The target is a bacterial polymerase nucleotidyl transferase domain-containing protein.

Target sequence: MSKPSLTRDEAIRRLQTVEPEIRRLGVRRLALFGSVLRNEARPDSDVDVLVEFAPAEKTFDRFMALADLLEDTLEHRVEVVTTEALSPFIGPHILAEATDVLRAA

Starting binder sequence: SPELVYVFRTEDGELWVSVDDDLEVFGFEPDEFMIFRSESSLRRLARLERDPEARAAFLEAADRLAARRAAQ

All structures and outcomes here are computed predictions, not experimental measurements.

## Round 1: I35F and R69S

The binder's strand residue Ile35 contacts target Phe63 and Met64 and pairs backbones with Val80. Its helical Arg69 lies near target Arg77, a like charge. Does the I35F/R69S variant retain, exceed or fall short of the starting design's binding?

Prediction: It retains it, so neither substitution is kept. Phe35 adds target Ala67 and Val78 to its contacts and Ser69 leaves the interface, with no net benefit.

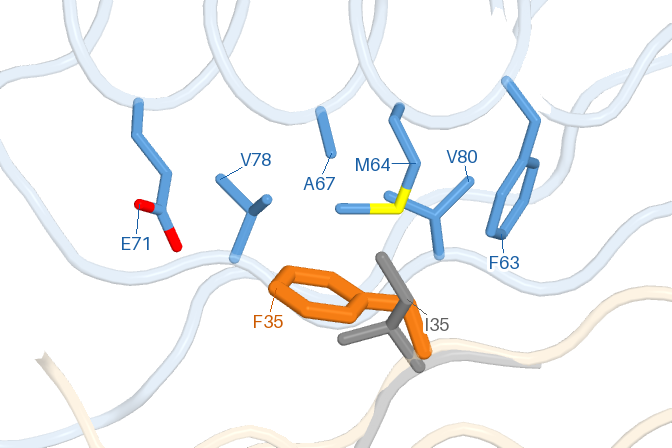
I35F near target Phe63, Met64, Ala67 and Val80, with the old side chain gray, the new one orange and target residues blue. Here and below, any dashes link polar atoms that lie close in one sampled model; the description keeps to bonds found in a majority of the models.

## Round 2: R37P

The binder's loop residue Arg37 forms a salt bridge with target Glu71, lies against Asp46 and Arg77, and hydrogen-bonds to Val78 and, through its backbone, Glu79. Is R37P a stronger or weaker binder?

Prediction: Weaker. No reliable bound structure emerges. Proline lacks both a long side chain and a backbone NH, which probably disrupts this polar network.

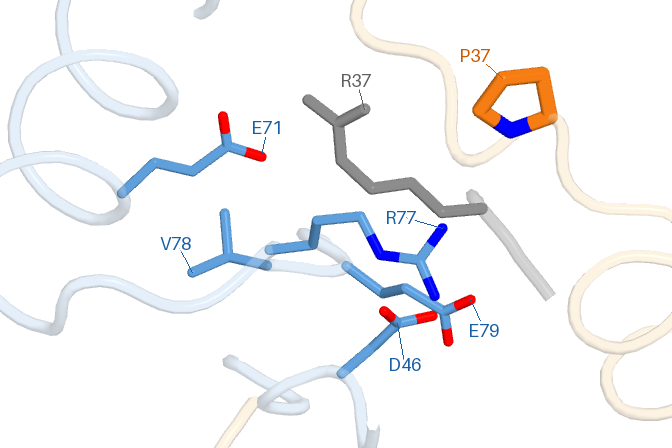
R37P laid onto the earlier design's pose, near target Glu71, Arg77 and Glu79.

## Round 3: L45F

Leu45, on the binder's first helix, touches only target Ile90. If you tried L45F, what would you anticipate for binding?

Prediction: A large improvement, making this the best design so far. Phe45 reaches target Val81, Ile90 and Ile94, apparently filling a hydrophobic patch that leucine only partly covers. Nearby, binder Arg44 gains a salt bridge with target Glu97.

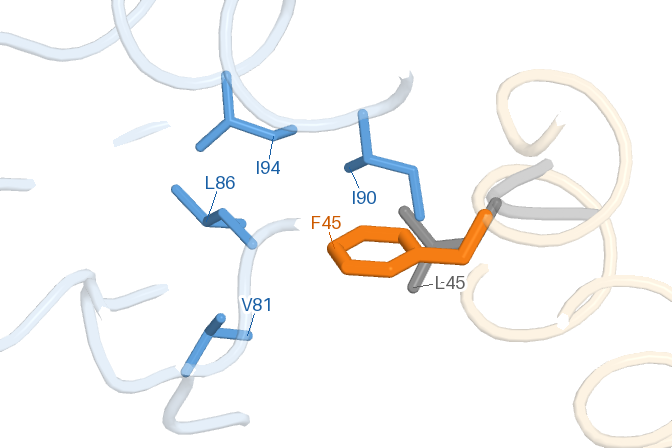
L45F among target Val81, Leu86, Ile90 and Ile94.

## Round 4: I35H and F45I

Binder Ile35 rests on target Phe63 and Met64, while binder Phe45 spans Val81, Ile90 and Ile94. Would I35H with F45I hurt the binder's grip?

Prediction: Yes, it would weaken it greatly. His35 keeps the backbone pairing and adds a hydrogen bond to target Val78, but Ile45 touches only Ile90. Losing the ring is a plausible cause, though polar histidine in hydrophobic surroundings may share the blame.

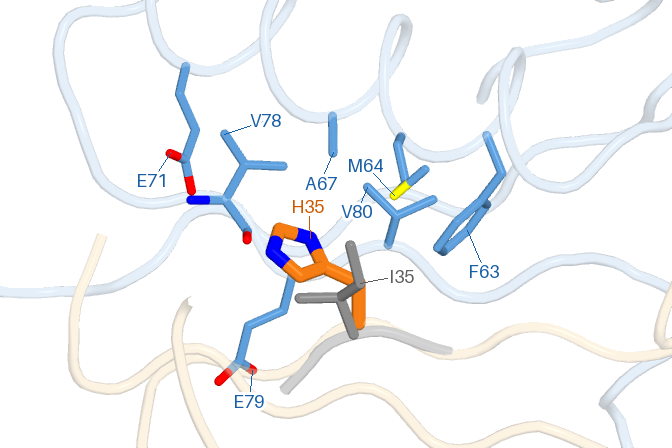
I35H near target Phe63, Ala67, Val78 and Val80.

## Round 5: E29D and L48E

The binder's loop residue Glu29 grazes target Thr59 and Phe60, and its helical Leu48 rests on Ile90 and His93. Does E29D/L48E retain, exceed or fall short of the binding of the best design so far?

Prediction: It falls far short. Asp29 stays peripheral, while Glu48 only brushes target Phe89 and Ile90. Trading a hydrophobic contact for a charge seems the likelier cause, though the two substitutions are not separated.

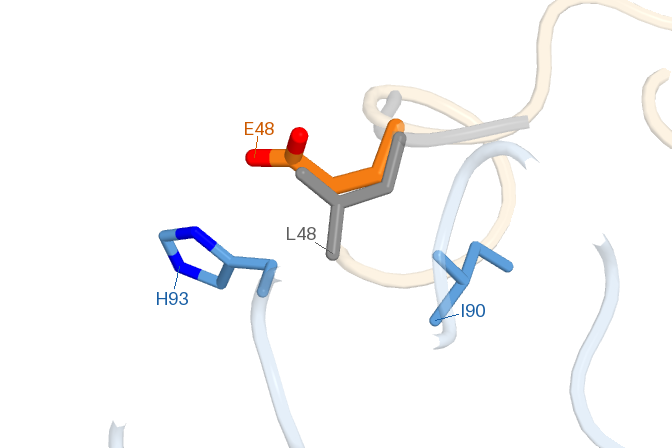
L48E beside target Ile90 and His93.

## Round 6: F33P and L48F

The binder's strand residue Phe33 contacts target Lys58, Thr59, Phe60 and Phe63, and its backbone hydrogen-bonds to Thr82. Binder Leu48 covers target Ile90 and His93. Is F33P/L48F a stronger or weaker binder?

Prediction: Much weaker. The complex cannot be modelled with confidence. Proline removes a well-connected ring and probably breaks the strand pairing, so little can be concluded about Phe48.

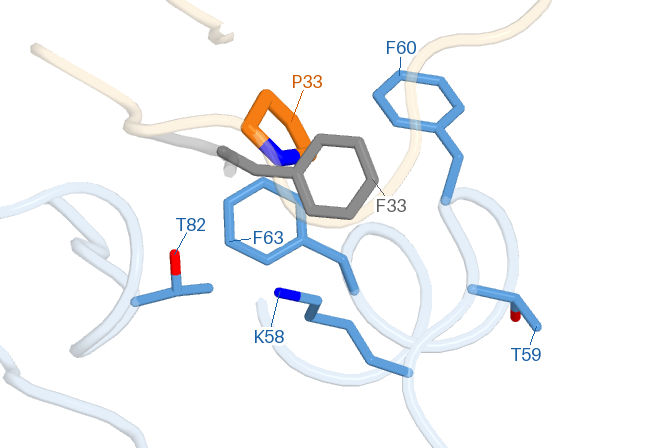
F33P laid onto the earlier design's pose, near target Lys58, Phe60, Phe63 and Thr82.

## Round 7: R37P with Phe45 present

Binder Arg37 still bridges to target Glu71 and bonds through its backbone to Glu79. If you tried R37P in the current design, what would you anticipate?

Prediction: A large decline. Again no dependable pose is found, suggesting that better packing at binder position 45 cannot compensate for a disrupted loop.

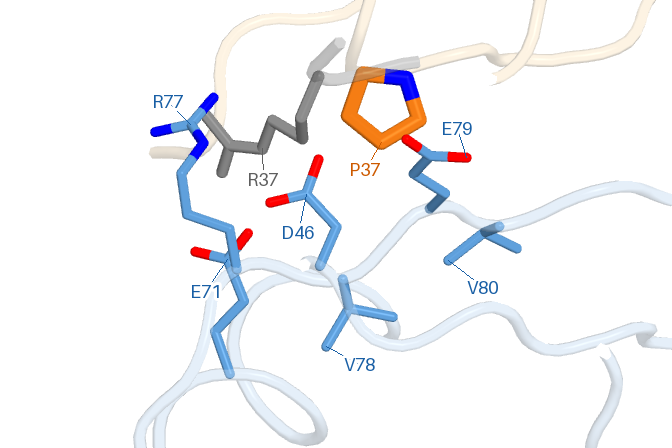
R37P near target Asp46, Glu71, Arg77 and Glu79.

## Round 8: F36Y

The binder's strand residue Phe36 now makes only glancing contact with target Glu79 and Val81. Would F36Y hurt the binder's grip?

Prediction: Yes, severely. One added hydroxyl leaves the binder without a credible pose. Such light contacts do not explain this, although the ring may support the binder's own fold.

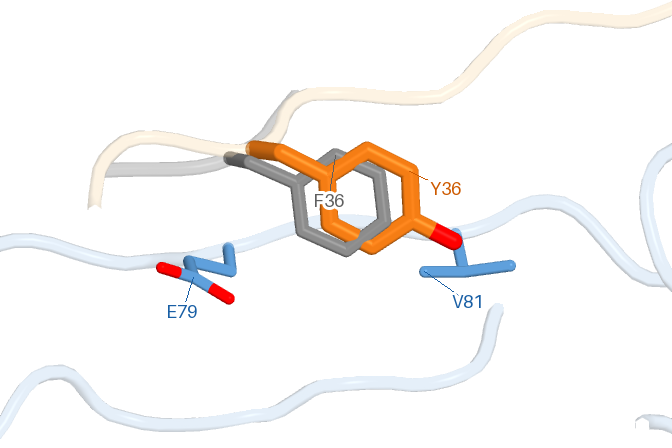
F36Y beside target Glu79 and Val81.

## Round 9: F45N

Binder Phe45 sits against target Val81, Ile90 and Ile94. Does F45N retain, exceed or fall short of the current binding?

Prediction: It falls far short, and the binder cannot be placed reliably. A small polar amide is presumably a poor partner for three hydrocarbon side chains.

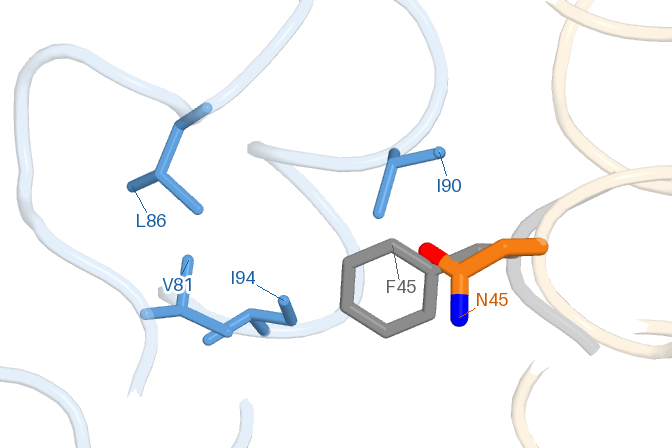
F45N among target Val81, Ile90 and Ile94.

## Round 10: L48A

Binder Leu48 lies across target Ile90 and His93. Is L48A a stronger or weaker binder?

Prediction: Much weaker. Ala48 scarcely reaches target Phe89 and Ile90, and binder Arg44 swaps target Glu97 for Asp48, as it did in round 5. Since alanine adds no charge, losing leucine's hydrophobic bulk appears sufficient to do the damage.

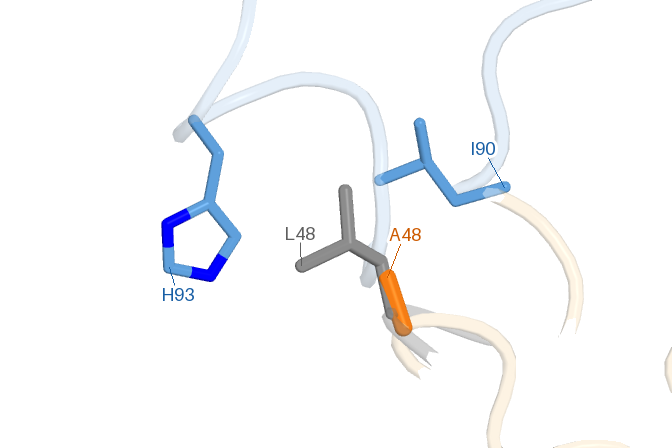
L48A beside target Ile90 and His93.

## Round 11: R37Y

Binder Arg37 pairs its charge with target Glu71 and lies along Asp46, Arg77 and Glu79. If you tried R37Y, what would you anticipate?

Prediction: Essentially no change, so arginine stays. Tyr37 hydrogen-bonds to target Glu71, contacts Asp46, Arg77 and Val78, and preserves the backbone bond to Glu79. The charge therefore seems dispensable, and proline's cost more likely comes from its backbone or short reach.

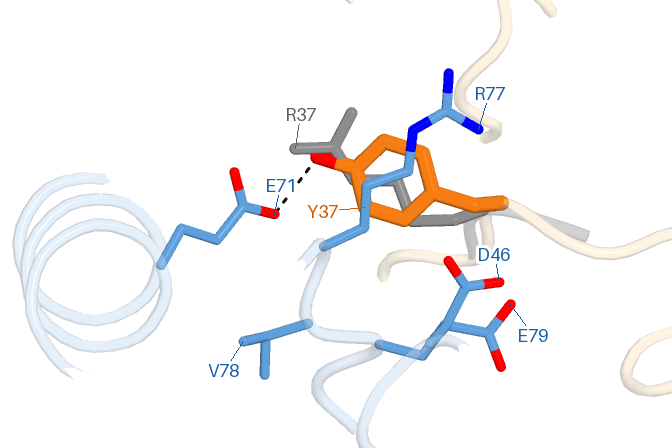
R37Y near target Asp46, Glu71, Arg77 and Val78.

## Round 12: F36P

Binder Phe36 skims target Glu79 and Val81, next to the backbone pairing at binder Ile35. Would F36P hurt the binder's grip?

Prediction: Yes, greatly. No trustworthy complex results. Proline may distort the strand, but tyrosine was also poorly tolerated, so phenylalanine itself seems to matter here.

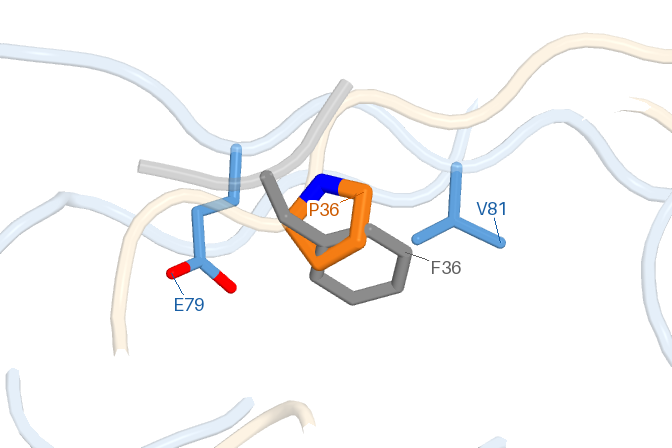
F36P beside target Glu79 and Val81.

## Round 13: R69I

Arg69, on the binder's second helix, sits near the positive charge of target Arg77. Does R69I retain, exceed or fall short of the current binding?

Prediction: It retains it and is not adopted. Ile69 makes no lasting target contact, while binder Glu3 gains a salt bridge with target Arg77. As round 1 also suggests, any repulsion here probably costs little.

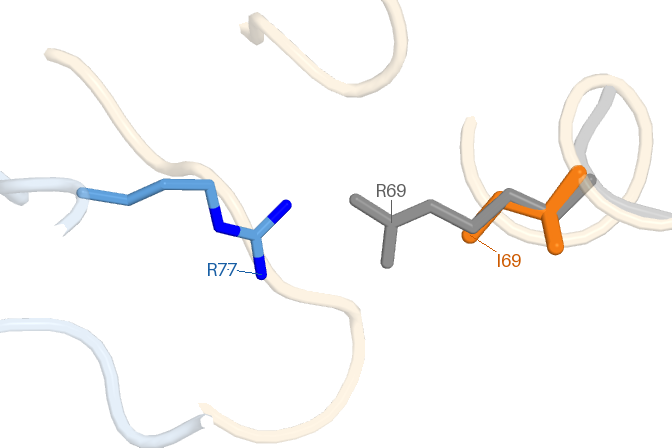
R69I near target Arg77.

## Round 14: L4R

Leu4, in the binder's N-terminal loop, has no consistent contact with the target. Is L4R a stronger or weaker binder?

Prediction: Stronger, and it becomes the best design so far. Arg4 forms salt bridges with target Asp68 and Glu71, neighbors on one helix face. Its length and positive charge likely let it use an acidic patch that leucine cannot.

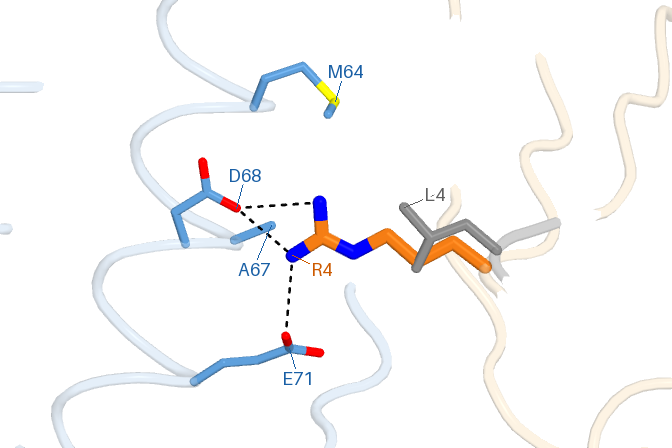
L4R near target Met64, Asp68 and Glu71.

## Round 15: R50E

The binder's loop residue Arg50 leans on target Phe89. If you reversed its charge with R50E, what would you anticipate?

Prediction: Essentially no change, and Arg50 remains. Glu50 also leans on target Phe89, so this contact seems indifferent to the sign of the charge.

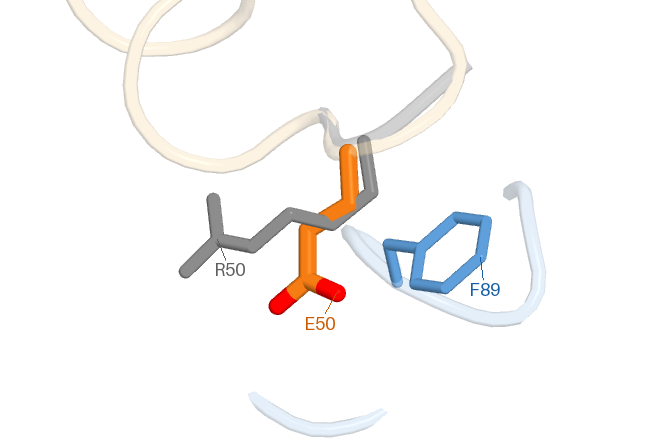
R50E beside target Phe89.

## Round 16: R4Y

Binder Arg4 bridges to both target Asp68 and Glu71. Would R4Y hurt the binder's grip?

Prediction: Yes, it would weaken it. Tyr4 hydrogen-bonds to target Glu71 but leaves Asp68 behind. The same exchange is tolerated at binder position 37, but here a neutral hydroxyl apparently cannot replace two salt bridges.

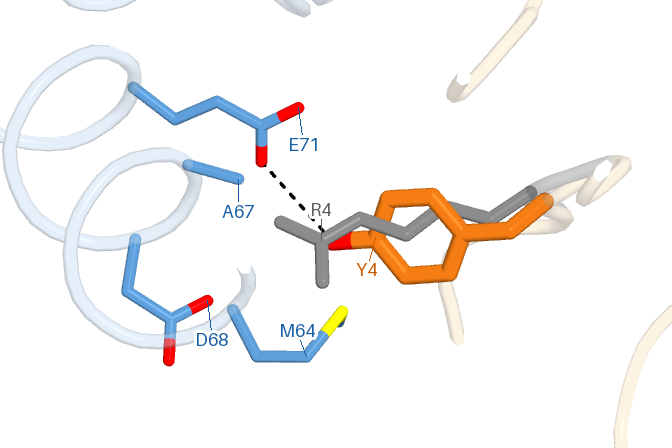
R4Y near target Asp68 and Glu71.

## Round 17: R50L

Binder Arg50 has target Phe89 as its only partner. Does R50L retain, exceed or fall short of the current binding?

Prediction: It retains it and is not carried forward. Leu50 keeps the contact with target Phe89. Positive, negative and hydrophobic side chains fare alike, suggesting a permissive edge of the interface.

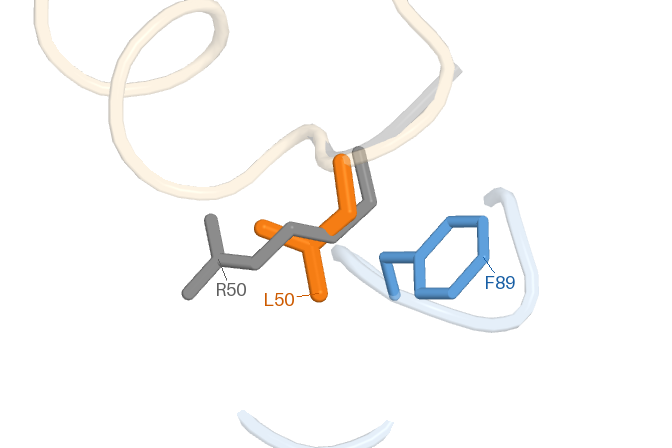
R50L beside target Phe89.

## Round 18: D31L and E32G

At the start of the binder's pairing strand, Asp31 forms a salt bridge with target Lys58, and Glu32 lies against Glu84 and Ala85. Is D31L/E32G a stronger or weaker binder?

Prediction: Stronger, giving a new best design so far. Leu31 contacts target Glu84 and bonds through its backbone to Lys58, while Gly32 makes little contact. Binder Tyr6 and Phe8 now reach target Phe60, and binder Arg9 hydrogen-bonds to the backbone of target Ala85. Removing two acids near target Glu84 may ease repulsion, or glycine may let the strand settle; neither substitution can be credited alone.

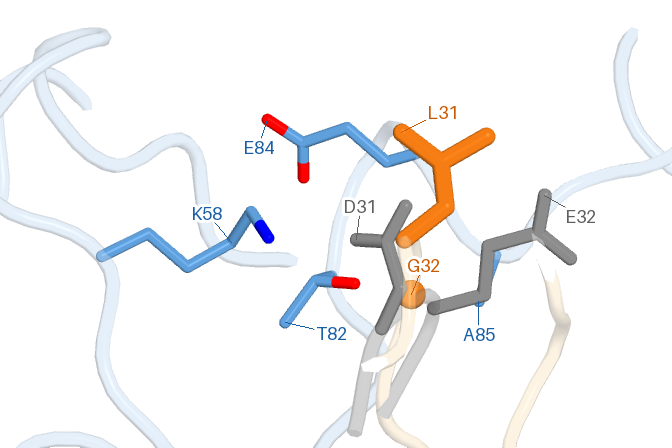
D31L and E32G near target Lys58, Thr82, Glu84 and Ala85.

## Round 19: I35L and S38K

Binder Ile35 touches target Phe63 and pairs with Val80, while the binder's loop residue Ser38 hydrogen-bonds to target Asp46 and Glu79. If you tried I35L with S38K, what would you anticipate?

Prediction: Essentially no change, so neither is kept. Leu35 reproduces isoleucine's contacts, and Lys38 forms salt bridges with the same two target acids. These may be worth no more than the hydrogen bonds they replace.

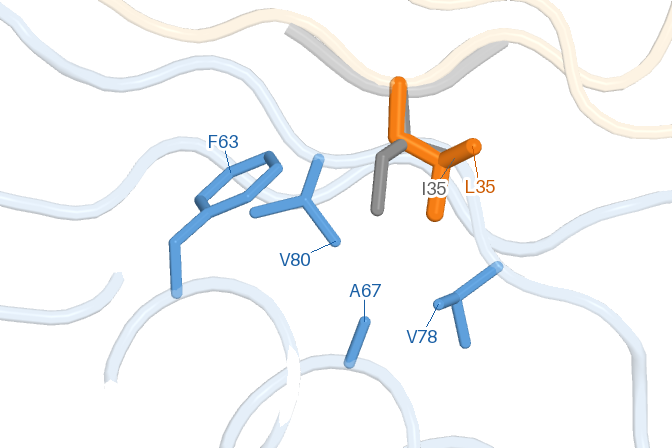
I35L near target Phe63, Ala67, Val78 and Val80.

## What this target wants

The best design overall carries L4R, D31L, E32G and L45F, and is predicted to bind far better than the starting design.

Final binder sequence: SPERVYVFRTEDGELWVSVDDDLEVFGFEPLGFMIFRSESSLRRFARLERDPEARAAFLEAADRLAARRAAQ

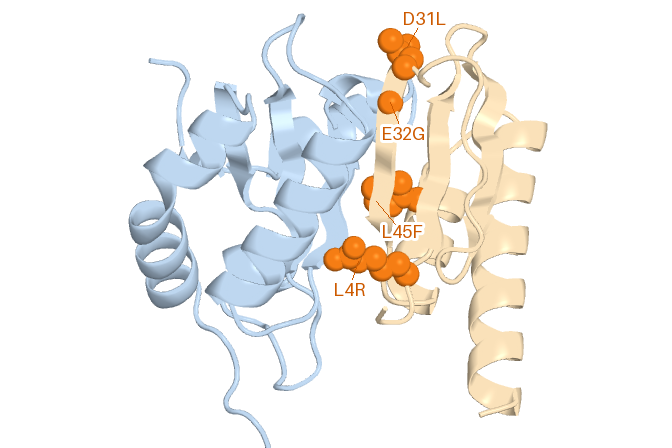
The whole final complex, with the target pale blue, the binder pale orange and side chains that differ from the start as orange spheres.

The predictions favor a binder strand that pairs with target Val80 and Thr82 through Phe33 and a hydrophobic residue at position 35, both facing target Phe63. On the binder's first helix, they favor an aromatic ring at 45 for target Val81, Ile90 and Ile94, and leucine at 48 for Ile90 and His93. They also favor arginine at binder position 4 for target Asp68 and Glu71, and Leu31 with Gly32 as a pair.

Binder position 37 accepts arginine or tyrosine, both of which reach target Glu71 and keep the backbone bond to Glu79, while positions 50 and 69 tolerate varied chemistry. The predictions argue against proline at binder positions 36 and 37 and probably 33, against even tyrosine in place of Phe36, and against small or polar side chains at 45 and 48.